A series of minibinder mutants against yeast YCR090C

The target is the UPF0587 protein YCR090C from Saccharomyces cerevisiae.

Target sequence: MPLFLVLKATLSENVTKVSIENTNESRAEFAFDLQCTSCRELHDSKVIINTFEEYAMPASKGTASFLMKCKFCSKELSVNLCAFEDEYLTDQSDDKWAKIKDVRKKHGLSKVKEDSFIPLSLDCRGCELIKFYPDTITFEVSLSSGKVMSCQLEDNEWYDYDDNLGEEVTMTDFSSSIIKGK

Starting binder sequence: GEAEEKWRRVQRRIQRVVDKQLGDYAAEFRELIANGEATRENVAALQARVEGFLEVMRQRYARIRAKVFQ

All the structures and binding effects described here come from computer prediction, and none has been measured in a laboratory.

What happens if the starting binder takes Phe29 to Leu in its first helix and Asn42 to Ala in its second?

Result: Predicted affinity is about the same. Neither position keeps up a contact with the target before or after, which probably explains why smaller side chains are tolerated. The starting sequence remains the working design, the one each mutant is built on and compared with.

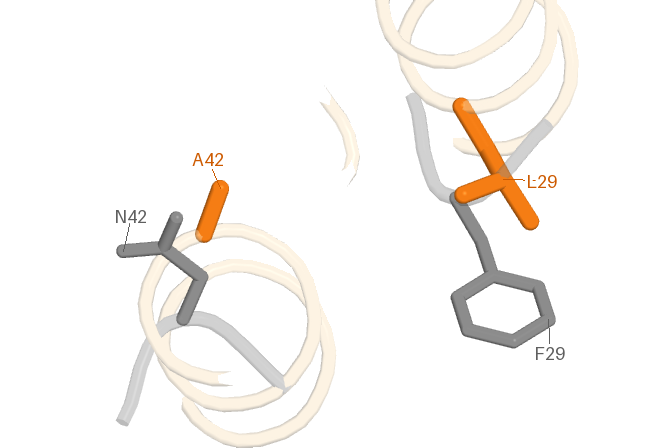
Phe29 to Leu and Asn42 to Ala, with old side chains in gray and new ones in orange; target residues, blue in close-ups, are too distant to appear here. In every panel, a dashed line is a polar contact in that particular model; only those that persist from model to model count as bonds in the text.

How does the first helix respond to Lys6 to Glu with Ile14 to Val?

Result: There is little change in predicted affinity, and neither mutation is kept. Lys6 only grazes the target's Asp155, so Glu6 gives up little by having no lasting contact. Val14 settles against the target's Tyr159, as Ile14 does not, while the binder's Arg60 leaves that ring. These shifts may offset each other.

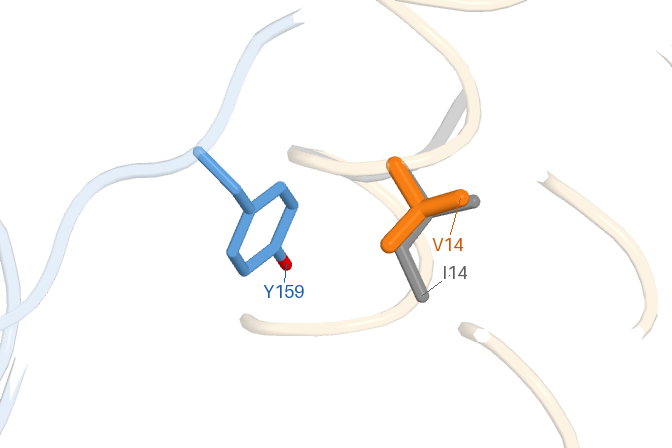
Ile14 to Val beside the target's Tyr159.

What about Phe53 to Val and Arg60 to Lys, both in the second helix?

Result: Predicted affinity is lower, so the working design stands. Val53 still lies against the target's Tyr161 and adds a backbone hydrogen bond to it. Lys60, like the arginine, rests on the target's Tyr159 and forms a salt bridge, a pairing of opposite charges, with its Glu168. The contacts therefore do not explain the drop. Valine may cover a tyrosine ring less well than phenylalanine does, but either mutation could be responsible.

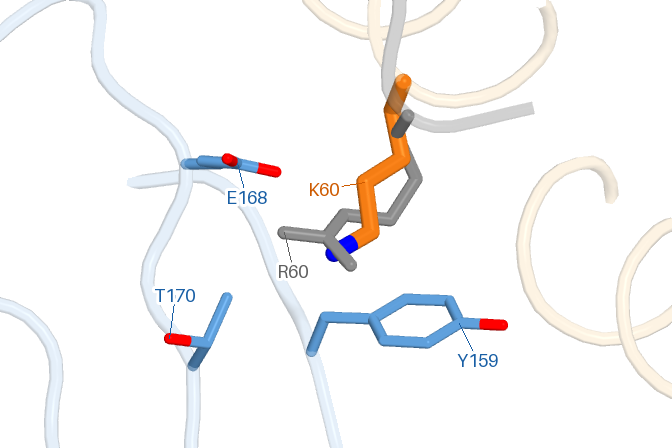
Arg60 to Lys with the target's Tyr159, Glu168 and Thr170.

Does it matter if the second helix swaps basic residues, with Arg49 to Lys and Lys67 to Arg?

Result: This mutant has lower predicted affinity and is set aside. Lys49 preserves the salt bridge to the target's Asp163, and position 67 trades a faint contact with the target's Asp173 for a bridge to Glu157. On the other helix, however, the binder's Arg13 loses its hold on the target's Glu154 and Asp155. Mutations that conserve charge can apparently still disturb how charges pair across an interface.

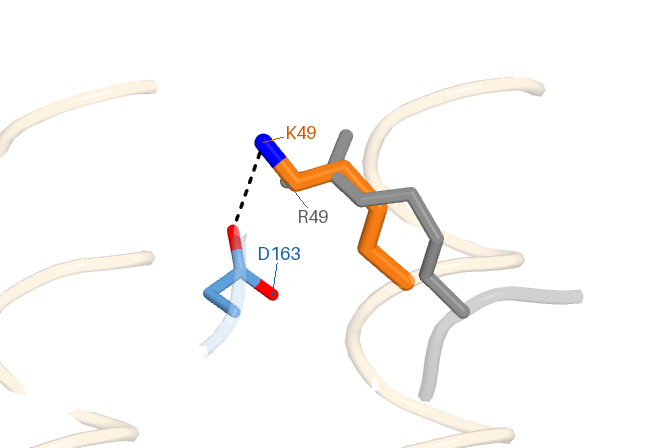
Arg49 to Lys next to the target's Asp163.

What does Arg63 to Lys do on its own, late in the second helix?

Result: Predicted affinity hardly moves, and Arg63 stays. The shorter lysine gives up the salt bridge to the target's Glu168, while the binder's Lys20 picks one up with the target's Asp160. Either the new pair compensates, or the old one matters little because the binder's Arg60 also engages Glu168.

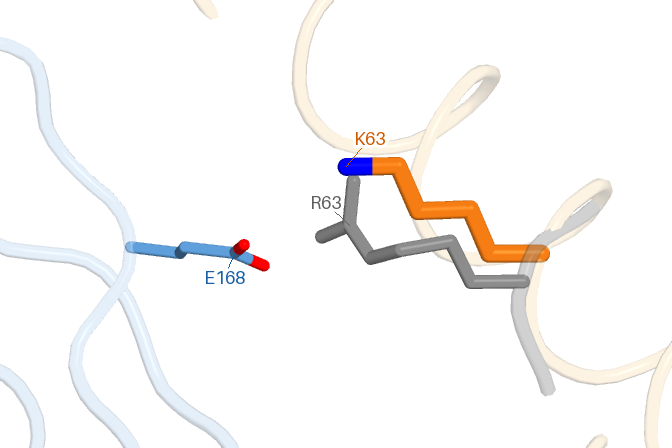
Arg63 to Lys near the target's Glu168.

How does the binder fare with Arg13 to Val and Arg16 to Glu in the first helix?

Result: The pair lowers predicted affinity and is not carried forward. Arg13 forms salt bridges with an acidic target loop, at Glu154, Asp155 and Glu157, and Arg16 also pairs with Glu154. In the mutant, Val13 leans on the target's Tyr159 instead, and Glu16 has no stable partner. The binder's Arg12 steps in at Glu154, but removing positive charge and adding negative charge probably suits this loop poorly.

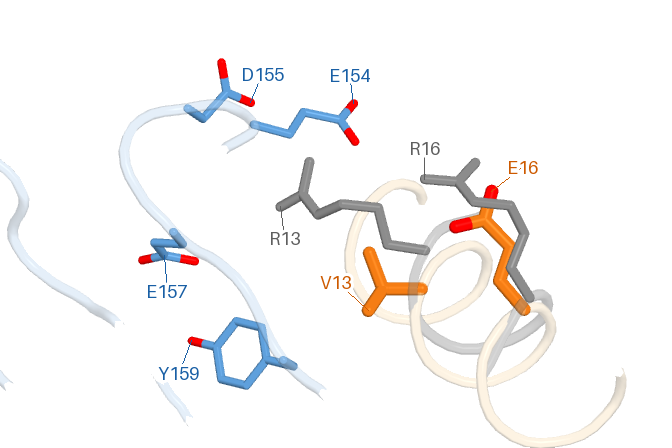
Arg13 to Val and Arg16 to Glu with the target's Glu154, Asp155, Glu157 and Tyr159.

What follows from Val10 to Leu in the first helix and Phe53 to Tyr in the second?

Result: Predicted affinity is far lower, and both mutations are dropped. In the working design, Val10 just brushes the target's Glu157 and Phe53 sits against its Tyr161. The mutant cannot be placed reliably on the target, so there are no new contacts to interpret. Both side chains grow, which makes crowding a possible cause, though it cannot be pinned on either.

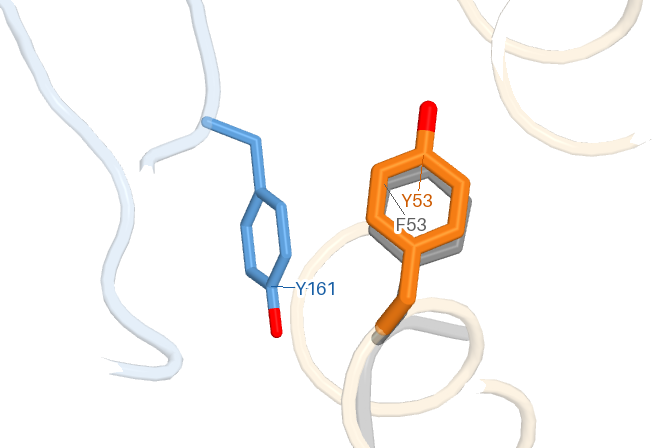
Phe53 to Tyr with the target's Tyr161.

And if Val17 to Asp, midway along the first helix, is combined with Lys67 to Tyr?

Result: Predicted affinity comes out far lower, leaving the working design unchanged. The binder sits on the target differently, with Tyr67 against the target's Tyr159, Glu168 and Thr170. Val17 normally nestles against the target's Asp160, whereas Asp17 holds no contact. Repulsion between the aspartates is plausible, although the new tyrosine may also help draw the binder out of place.

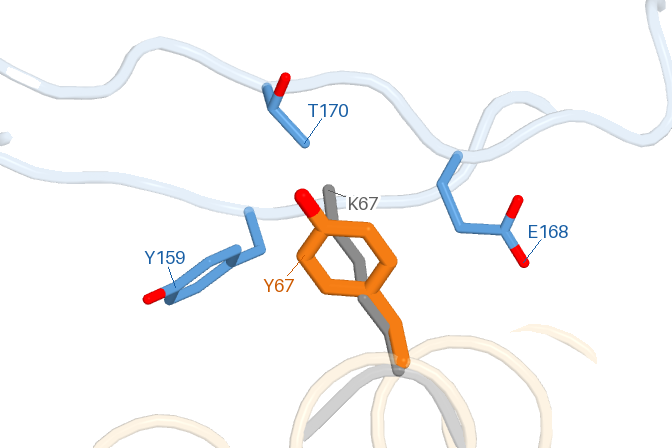
Lys67 to Tyr with the target's Tyr159, Glu168 and Thr170, the old binder overlaid on the new pose.

What is the effect of Arg13 to Met together with Gly52 to Arg in the second helix?

Result: Predicted affinity is slightly higher, and this mutant becomes the working design. Met13 cannot form the arginine's salt bridges, but its long, flexible side chain lies along the target's Glu154, Glu157 and Tyr159. Gly52 scarcely reaches the target's Tyr161, whereas Arg52 extends to the target's Gly166 and hydrogen bonds to its backbone. The small gain could come from either mutation.

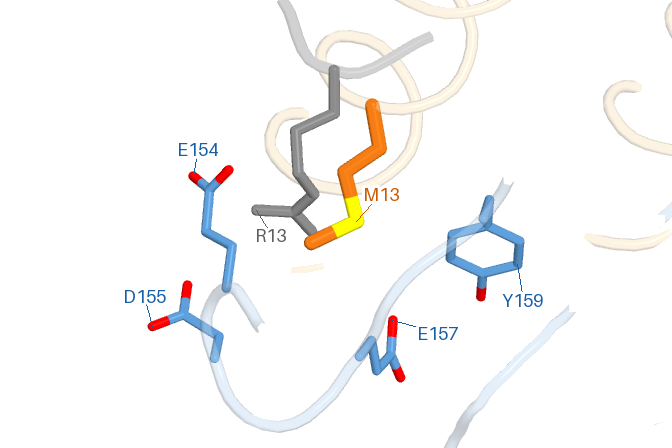
Arg13 to Met among the target's Glu154, Asp155, Glu157 and Tyr159.

From there, what do Met13 to Glu and Phe53 to His bring?

Result: They give far lower predicted affinity, so Met13 and Phe53 stay. Glu13 still touches the target's Tyr159 but places a negative charge close to its Glu154. His53 remains on the target's Tyr161, with a more polar ring. Despite new backbone hydrogen bonds, the binder's Arg16, Val17 and Gln21 lose their contacts with the target's Glu154, Asp160 and Tyr161, respectively. Charge repulsion and poorer nonpolar packing may both contribute.

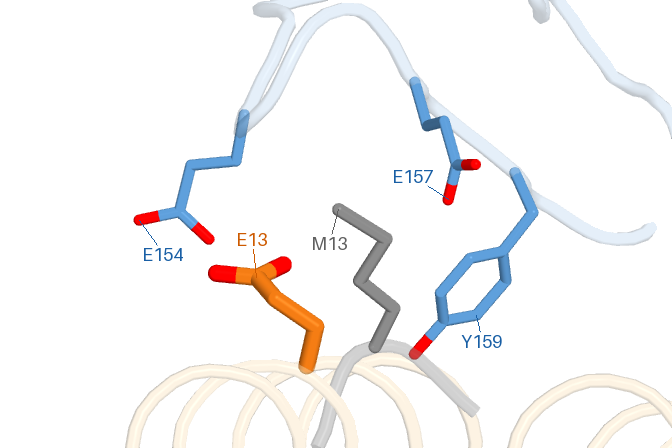
Met13 to Glu with the target's Glu154, Glu157 and Tyr159.

How do Val17 to Ser and Val56 to Asn, one in each helix, play out?

Result: This mutant is far lower in predicted affinity and is discarded. In the working design, Val17 rests on the target's Asp160 and Val56 on the neighboring Tyr161. The mutant yields no trustworthy bound arrangement. A reasonable inference is that the valines help shield this target strand from water, and that polar replacements are costly to bury.

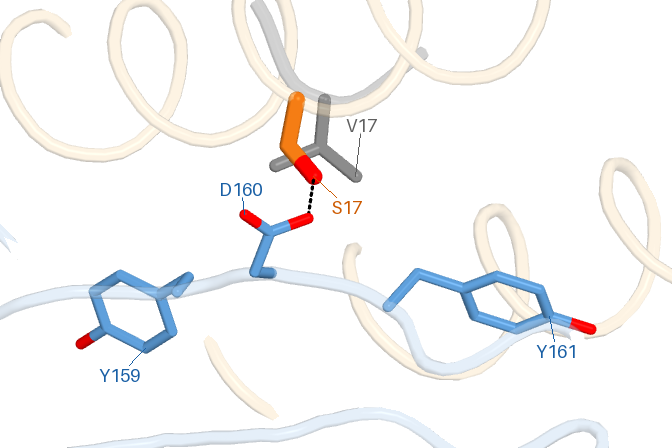
Val17 to Ser with the target's Tyr159, Asp160 and Tyr161.

What comes of Gln21 to Met in the first helix and Ile64 to Lys in the second?

Result: Predicted affinity is higher, and both mutations join the working design. Met21 keeps the glutamine's contact with the target's Tyr161 and also reaches Asp163. Ile64 has no consistent contact at this stage, and Lys64 only skims the target's Glu157. Elsewhere, the binder's Val17 and Met57 close onto the target's Tyr159 and its Lys20 pairs with the target's Asp160, though Met13 eases off the acidic loop. Methionine plausibly suits the aromatic surface and lysine the acidic surroundings, but their effects cannot be separated.

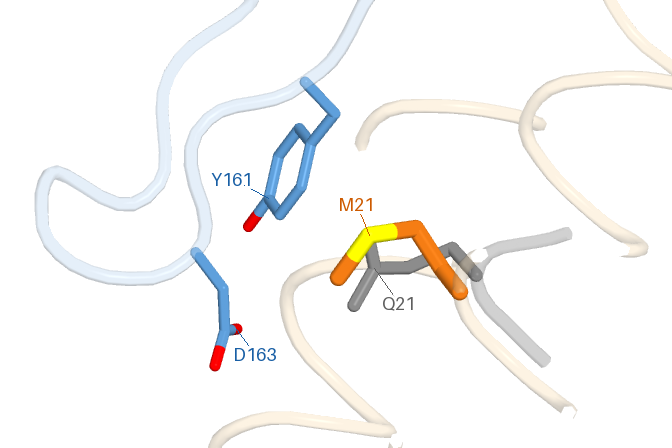
Gln21 to Met beside the target's Tyr161 and Asp163.

What happens with Arg60 to Ala alone, in the second helix?

Result: The mutant has higher predicted affinity and takes over as the working design. Arg60 lies against the target's Tyr159 and forms a salt bridge with its Glu168, which Ala60 hardly reaches. Meanwhile, the binder's Lys6 pairs with the target's Glu157, and its Val10 and Met13 meet the target's Tyr159 and Glu154, respectively. Removing a bulky side chain may let the first helix seat better, at the price of some packing by the binder's Val56 and Met57. A residue that makes a salt bridge is not necessarily the best choice for its position.

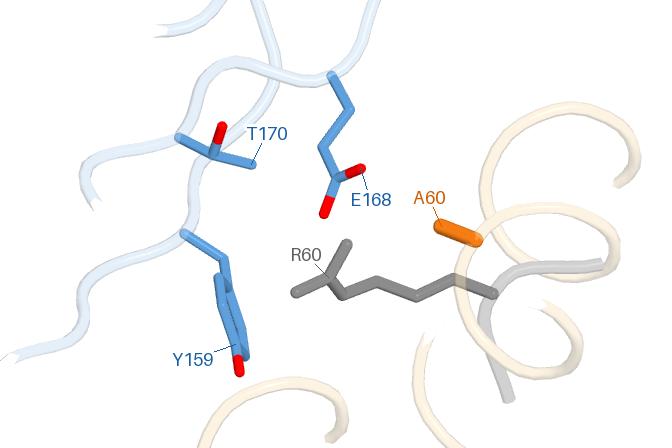
Arg60 to Ala with the target's Tyr159, Glu168 and Thr170.

What does Met13 to Arg, a return to the starting residue, do in this setting?

Result: Predicted affinity is essentially unchanged, and Met13 is retained. Arg13 regains its salt bridges to the target's Glu154, Asp155 and Glu157 and hydrogen bonds to Tyr159, but the binder's Lys6 and Arg12 lose their bridges to the same loop. The basic residues may be competing for partners. The tie also hints that Gly52 to Arg supplies the earlier slight gain, although that mutation is never tested alone.

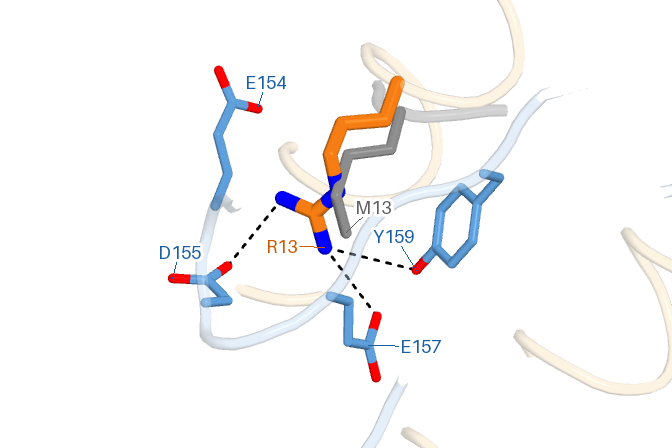
Met13 to Arg among the target's Glu154, Asp155, Glu157 and Tyr159.

The best design in the series carries Arg13 to Met, Gln21 to Met, Gly52 to Arg, Arg60 to Ala and Ile64 to Lys. Its predicted affinity is far higher than that of the start, and its interface is modelled with confidence.

Final binder sequence: GEAEEKWRRVQRMIQRVVDKMLGDYAAEFRELIANGEATRENVAALQARVERFLEVMRQAYARKRAKVFQ

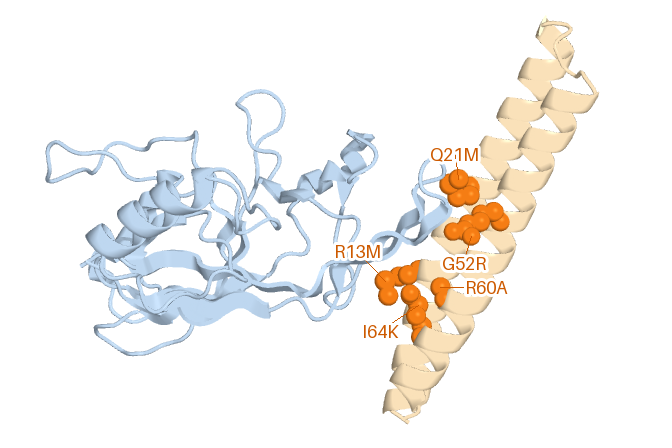
The whole final complex, with the target in pale blue, the binder in pale orange and side chains that differ from the start as orange spheres.

For this target, the predictions favor a nonpolar center bordered by positive charge. In the center, the binder's Val10, Ile14 and Val17 cover the target's Tyr159, while its Met21, Phe53 and Val56 cover Tyr161. Binder position 13 does about equally well with the long side chain of methionine or arginine, and position 60 does better with alanine than with arginine.

Around the edge, the binder's Lys6, Arg9, Arg12 and Arg16 face the target's acidic loop from Glu154 to Glu157. Further salt bridges run from binder to target: Lys20 with Asp160, Arg49 with Asp163, Arg63 and Lys64 with Glu168, and Lys67 with Asp173. The binder's Tyr25 and Arg52 add hydrogen bonds to the target's Asp163 and the backbone of Gly166, respectively.

The warnings are less certain, because each comes from paired mutations. The predictions disfavor acidic residues at binder positions 13, 16 and 17, polar replacements for Val17 and Val56, and valine, tyrosine or histidine in place of Phe53. They also advise against assuming that lysine and arginine are interchangeable at positions 49 and 67.